# A nanobody meets a MIP18 family-like domain

Our starting design was a nanobody that sat across the loops and C-terminal end of its target, a MIP18 family-like domain-containing protein. Every structure and outcome here reflects how a structure prediction model saw the interface, and none was measured in a laboratory.

The target: MAGEVTQERVMEALKEVYDPEIPFNVVDLGLVYGVEVDGRKVKVKMTLTAIGCPMSYFLVEMVRDVIKEKIPEVEDVEVDLVFDPPWTPDRIKPEVRRLLGI

The starting binder: EVQLVESGGGVVQPGGSLRLSCAASGFTSGNYLMYWYRQAAGIERELIASITTEGNPFYVDSVKGRFTISRDNSENTMYLQMNSLRAEDTGLYYCAARNLELLGAPGYLYRYWGQGTLVTVSS

Computed backbone of the complex, before any changes:
């Protein structure tokens, strides 16, 4: 349906968001733990590659901005930064791990 | 001990070119992601480019098409070729490196920095 906010649309938008310290998108880095959609409200549950990173503000704002840009129907975006379970490099897609040499 | 030493900074006219170098020492068997950052007066240090050990580069939009990052793993040296320089490119340019073996740890403390090399673009 035209204008429907869906998890699939949100995940595609998140592929446009790049981590400032590991320059791959947040989906391919395995940083997105979940996406919830309630009408036109979006909640993104995600993490960082390192705890206490001062770039976290930048990443959160990028997520909000890109989702609203790619999905104009969205009214609100909440980003929930979580650190449990801890992120590990095993969450990175195999193709990206190969490009990083890990 | 990892050490990073930048060189190649200087004064250049708008439209000119410079090539920066970052000589790294103390890289053991680890896999290091390397970066160029810059800092203009009164502004926070900003990432401008990075490169993986495999040679895969990344650029922020403001330098894309004008700057080229590269590295020579046999010499443990990273380069930044800067073309079509503008006044807003003026700043202190820092080399940085992060050991990817420590990725996912509370490891922002394992990022290494050089002392910086000054680039001034002026007429």
């Amino acid at each position: 349906m035209a204008g429907e906010v869906t998890q699939e649309r949100v995940m595609e938008a998140l592929k446009e968001v790049y981590d400032p310290e590991i320059p791959f998108n947040v989906v391919d880095l395995g940083l997105v733990y979940g996406v919830e959609v309630d009408g036109r409200k979006v909640k993104v549950k995600m993490t960082l590659t390192a705890i206490g990173c001062p770039m976290s503000y930048f990443l959160v704002e990028m997520v909000r901005d890109v989702i609203k840009e790619k999905i104009p129907e969205v009214e609100d975006v909440e980003v929930d930064l979580v650190f449990d379970p801890p992120w590990t490099p095993d969450r990175i897609k195999p193709e990206v791990r190969r490009l990083l040499g890990i | 001990e990892v050490q990073l030493v930048e060189s190649g900074g200087g004064v250049v006219q708008p439209g000119g070119s410079l090539r920066l170098s970052c000589a790294a020492s103390g890289f053991t068997s680890g896999n290091y992601l390397m970066y160029w950052y810059r800092q203009a007066a009164g502004i926070e240090r900003e990432l401008i480019a990075s490169i993986t050990t495999e040679g895969n580069p990344f650029y922020v939009d403001s330098v894309k098409g004008r700057f080229t990052i590269s590295r020579d793993n046999s010499e443990n040296t990273m380069y930044l070729q800067m073309n079509s320089l503008r006044a807003e490119d003026t700043g202190l340019y820092y080399c940085a490196a992060r050991n990817l073996e420590l990725l996912g740890a509370p490891g922002y403390l394992y990022r290494y920095w050089g002392q910086g090399t000054l680039v001034t673009v002026s007429s």

Numbering runs sequentially along each chain, without an antibody scheme. Target Glu21 formed salt bridges with binder Arg98 and Arg111, and its backbone hydrogen-bonded to binder Tyr35. Nearby, binder Leu33 and Phe58 rested on target Pro23, while binder Leu103 lay against target Ile22, Trp87 and Pro89. Binder Asn31, Asn56 and Leu100 met the target's last few residues.

## Variant 1

We began in CDR3, where binder Tyr108, which had no steady contact, went to Asn. This variant was predicted to bind about as tightly as the start, which remained our working design. The asparagine only grazed target Ala50, and although binder Thr52 gained contact with target Leu100, position 108 seemed to contribute little.

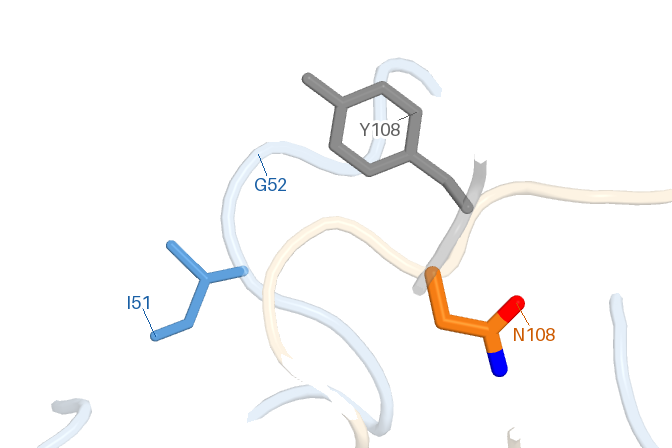
Tyr108 to Asn near target Ile51 and Gly52, with the old side chain gray, the new one orange and target residues blue. Each close-up shows one of several predicted models, with close polar atoms joined by dashes; the description keeps to bonds found in a majority of the models.

## Variant 2

Next came binder Thr53 to Ser and Leu100 to Val. The threonine had no steady partner, and the leucine touched the target's own Leu100. Given both substitutions, the model expected improved binding, and this became the working design.

Val100 now met target Ile102, and Ser53 brushed target Leu100. Binder Thr52 gained packing against target Leu99 and Leu100, plus a hydrogen bond to the Leu99 backbone. Smaller side chains may have let CDR2 settle closer, though neither could be credited alone.

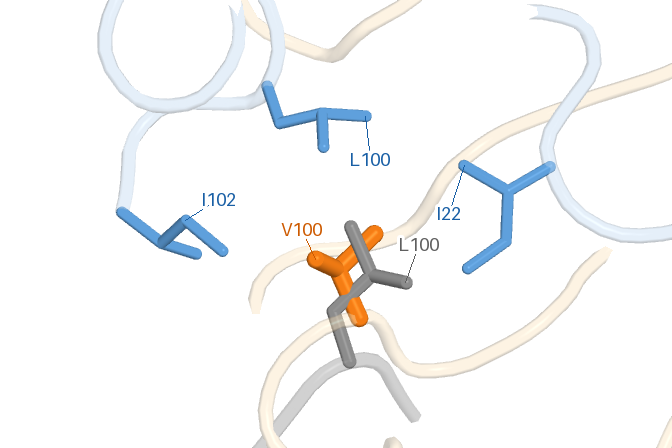
Leu100 to Val, with target Ile22, Leu100 and Ile102.

## Variant 3

Binder Asn31, hydrogen-bonded from CDR1 to the backbone of target Leu100 and Gly101, went to Phe. Binder Arg111, paired with target Glu21, went to Tyr. These seemed to leave predicted affinity lower. No reliable pose emerged, and losing either polar interaction could have been responsible.

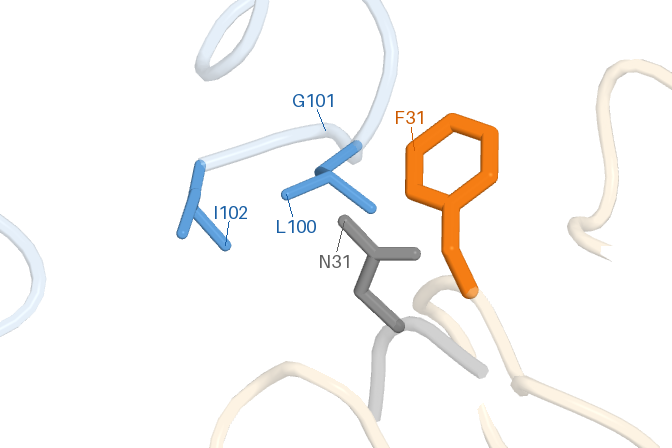
Asn31 to Phe, with target Leu100, Gly101 and Ile102.

## Variant 4

Binder Asn31 to Phe returned, now alongside Leu109 to Met. That leucine had only skimmed target Gly52 and Cys53. The prediction was unfavorable, and the pose uncertain. With Arg111 intact this time, suspicion fell on the asparagine's lost hydrogen bonds.

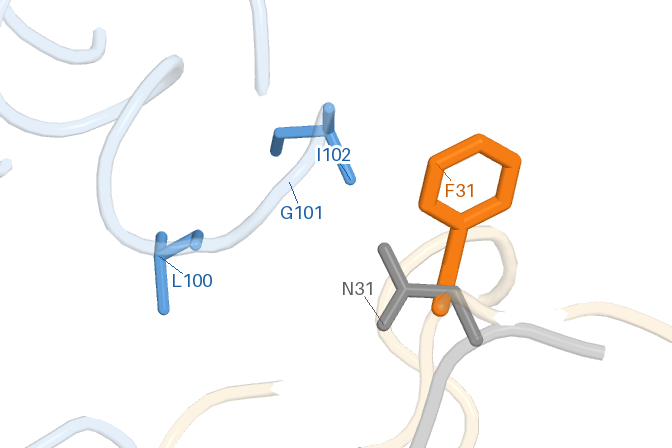
Asn31 to Phe beside target Leu100, Gly101 and Ile102.

## Variant 5

Here binder Asn31 went to Trp, and Gly104, lightly touching target Thr49 and Trp87, went to Phe. Our model estimated that binding was greatly diminished, and it could not place the binder confidently. Either ring might have crowded the interface, and replacing glycine might also have strained CDR3.

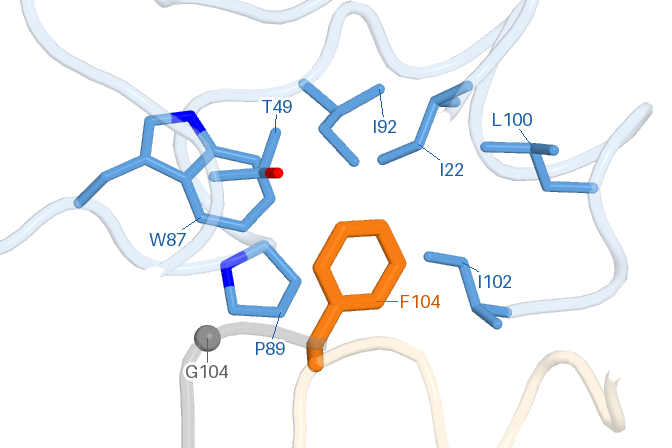
Gly104 to Phe, with target residues including Thr49, Trp87 and Pro89.

## Variant 6

Binder Asn31 to Ile, alone, exchanged the amide that held the target backbone for a hydrocarbon of similar size. With this substitution, the prediction left the working design as by far the better binder. There was no dependable pose, but the result suggested that hydrogen bonding mattered here, beyond size alone.

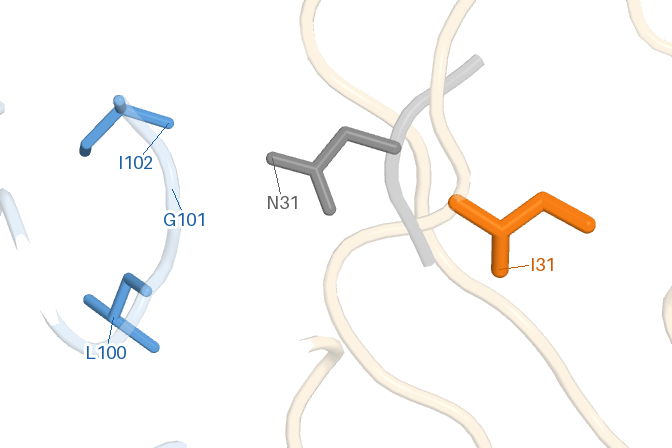
Asn31 to Ile, with target Leu100, Gly101 and Ile102.

## Variant 7

Binder Asn31 then went to Arg, while Asn56, resting on target Leu99, went to Asp. This variant was predicted to bind less tightly than the working design.

Arg31 lay against target Gly101 and kept that backbone hydrogen bond, but lost the one to target Leu100. Asp56 met target Phe24. The missing bond, or a charge beside a nonpolar ring, could have been the cost.

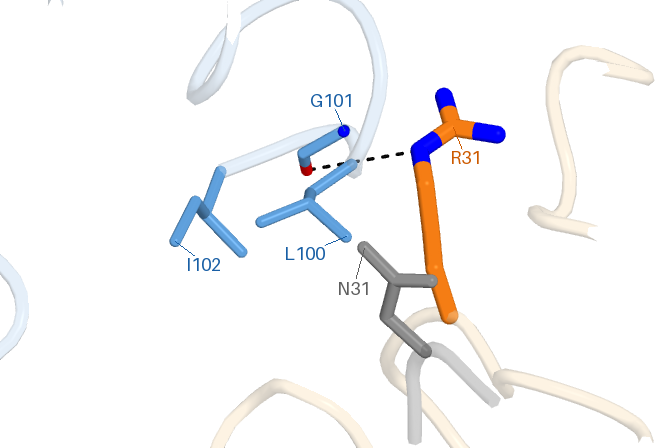
Asn31 to Arg, with target Leu100, Gly101 and Ile102.

## Variant 8

In the binder's CDR2, Thr52 went to Trp, Glu54 to Asn and Phe58 to Met. On the target, the threonine had held Leu99 and Leu100, the glutamate Leu99 and Gly101, and the phenylalanine Tyr18 and Pro23. Given all three, the model expected sharply diminished binding. Bulk at position 52 was one suspect, but without a trustworthy pose the cause stayed open.

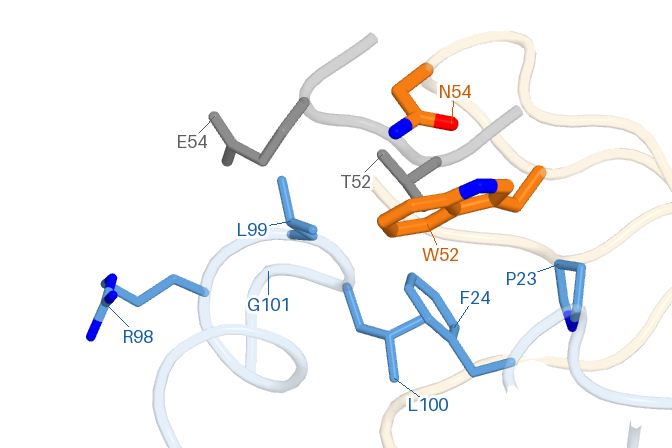
Thr52 to Trp and Glu54 to Asn, with target residues including Leu99, Leu100 and Gly101.

## Variant 9

Binder Arg98, salt-bridged to target Glu21, went to His. This appeared to leave computed affinity lower, with no settled pose. Histidine is shorter and mostly neutral, so it probably could not maintain the bridge.

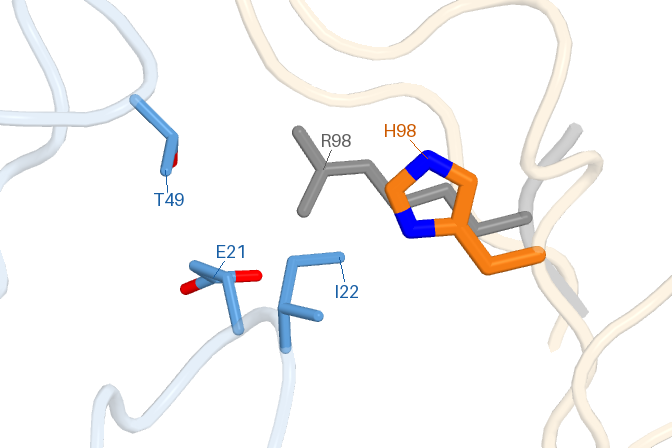
Arg98 to His, with target Glu21, Ile22 and Thr49.

## Variant 10

Binder Thr52 went to Met, Glu54 to Asp and Asn56 to Phe, all at positions touching target Leu99. The prediction was strongly unfavorable, and the binder's placement unclear. The larger residues at 52 and 56 may have overfilled the space.

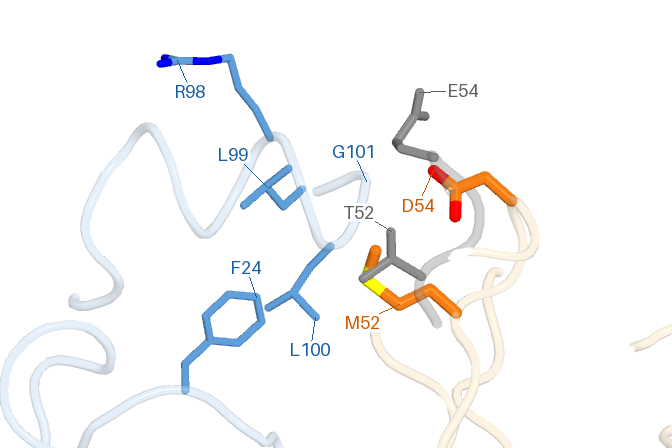
Thr52 to Met and Glu54 to Asp, with target residues including Phe24 and Leu99.

## Variant 11

Binder Glu54 went to Ala, Pro57 to Thr and Tyr110 to Ala. Only the glutamate had steady partners, target Leu99 and Gly101. Our model estimated that the combination boosted binding, and it became the working design.

The pose shifted. Ala54 grazed target Leu99, Thr57 grazed target Pro23, and Ala110 made no steady contact. Binder Thr52 released target Leu99 and Leu100, but binder Tyr35 gained packing against target Glu21. Binder Leu47 reached target Pro20, whose backbone now hydrogen-bonded to binder Ser50. The benefit plausibly came from this reseating, whichever substitutions caused it.

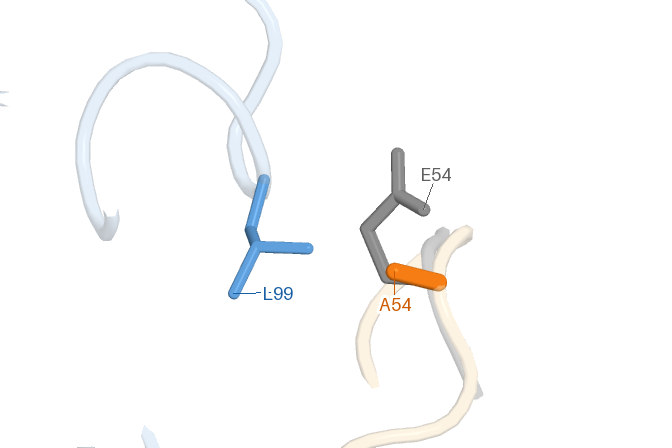
Glu54 to Ala near target Leu99, with the old binder laid onto the new pose.

## Variant 12

Binder Asn56, now against target Phe24, went to Thr. Binder Val100, against target Leu100 and Ile102, went to Phe. With these in place, the working design remained much the better predicted binder. No convincing pose was found; perhaps the ring was too large for valine's niche, though Thr56 could have contributed.

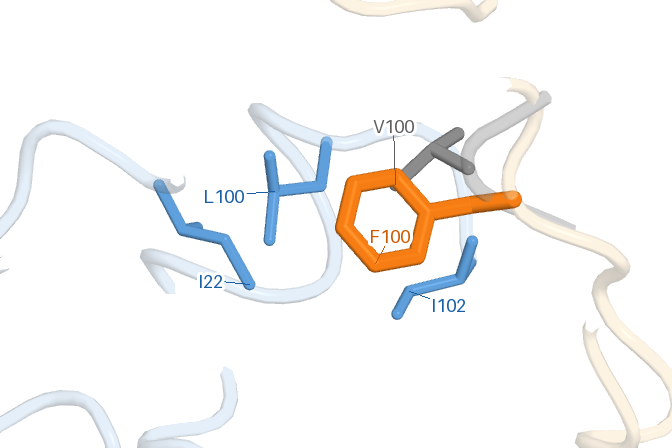
Val100 to Phe, laid onto the earlier design's pose, with target Ile22, Leu100 and Ile102.

## Variant 13

Binder Asn56 went to Val, Arg98 to His and Leu103 to Val. Their target partners had been, respectively, Phe24, Glu21, and Ile22 with Trp87. This variant was predicted to bind far less tightly, and its pose was unresolved. His98 had already been unfavorable alone, and shortening Leu103 may have cost hydrophobic contact too.

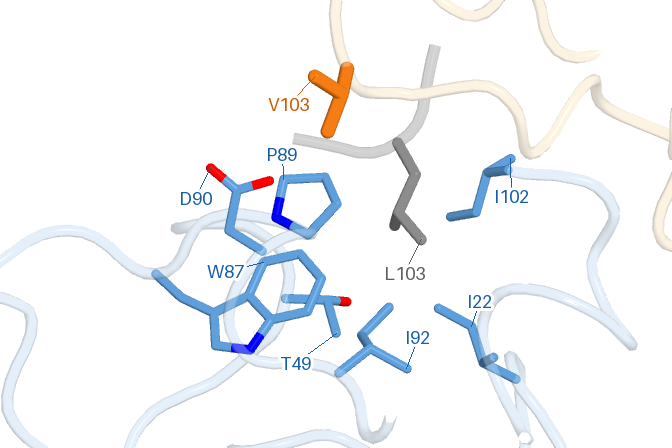
Leu103 to Val, laid onto the earlier design's pose, with target residues including Ile22 and Trp87.

## Variant 14

Binder Asn56, beside target Phe24, went to Phe. Binder Phe58, against target Tyr18, Pro20 and Phe58, went to Gln. Given this pair, the model expected diminished binding.

Phe56 touched target Phe24 and Leu99, while Gln58 lay on target Pro23 and hydrogen-bonded to its backbone. Binder Thr52 returned to target Leu99, but binder Leu47 and Ser50 let go of target Pro20. The new contacts apparently did not repay the losses around that proline.

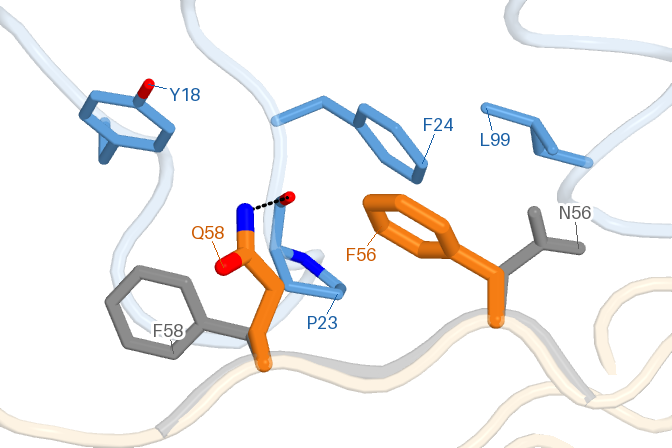
Phe58 to Gln and Asn56 to Phe near target Tyr18, Pro23, Phe24 and Leu99, with the old binder laid onto the new pose.

## Variant 15

Binder Ala54, just brushing target Leu99, went to Arg. This seemed to leave predicted affinity lower. Yet the arginine packed against target Leu99 and hydrogen-bonded to the backbone of target Arg98, so the contacts did not explain the decline. Repulsion between the arginines was one possibility.

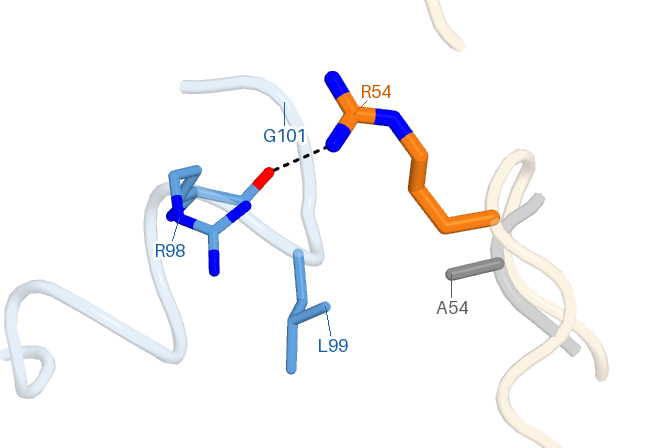
Ala54 to Arg, with target Arg98, Leu99 and Gly101.

## Variant 16

Binder Thr52, by now resting on target Pro23, went to Ala. The prediction was favorable, and the substitution joined the working design. Alanine touched target Pro23 and Phe24 only lightly, so its small size may have helped its neighbors fit. That reading agreed with the poor predictions for variants carrying Trp or Met here.

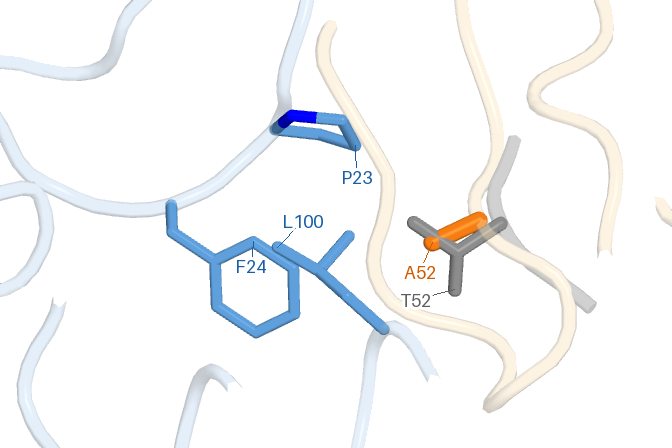
Thr52 to Ala, with target Pro23, Phe24 and Leu100.

## The resulting design

Variant 16 was the best overall, predicted to bind far better than the start. It carried Thr52 to Ala, Thr53 to Ser, Glu54 to Ala, Pro57 to Thr, Leu100 to Val and Tyr110 to Ala, and its interface was modelled with confidence.

Its sequence: EVQLVESGGGVVQPGGSLRLSCAASGFTSGNYLMYWYRQAAGIERELIASIASAGNTFYVDSVKGRFTISRDNSENTMYLQMNSLRAEDTGLYYCAARNVELLGAPGYLARYWGQGTLVTVSS

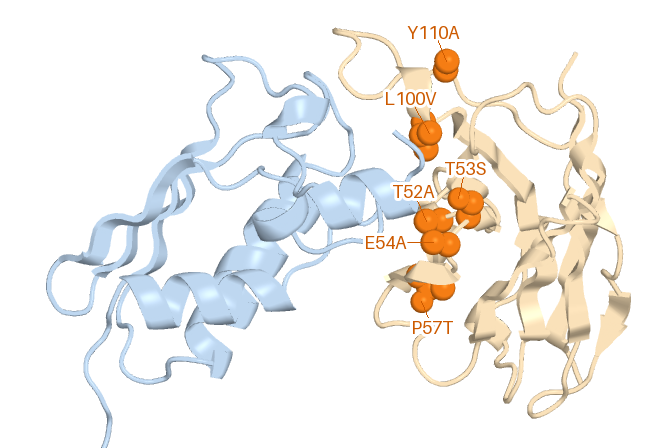
The whole final complex, with the target pale blue, the binder pale orange and side chains that differ from the start as orange spheres.

So what did this target want? The predictions favored binder arginines at 98 and 111 around target Glu21, with binder Tyr35 and Ser50 hydrogen-bonding to that loop's backbone. They favored nonpolar packing around this polar center: binder Leu47 on target Pro20, a binder aromatic at 58 across target Tyr18, Pro20, Pro23, Phe58 and Met62, and binder Leu103 against target Ile22 and Trp87.

Elsewhere on the binder they preferred compact residues, with alanine at 52 and 54 and valine at 100. They also favored keeping Asn31, although it was not among the final design's main contacts, and Asn56 beside target Phe24, although it was never changed alone. The things to avoid were removing charge opposite target Glu21, making binder position 31 hydrophobic, and adding bulk where small side chains sufficed.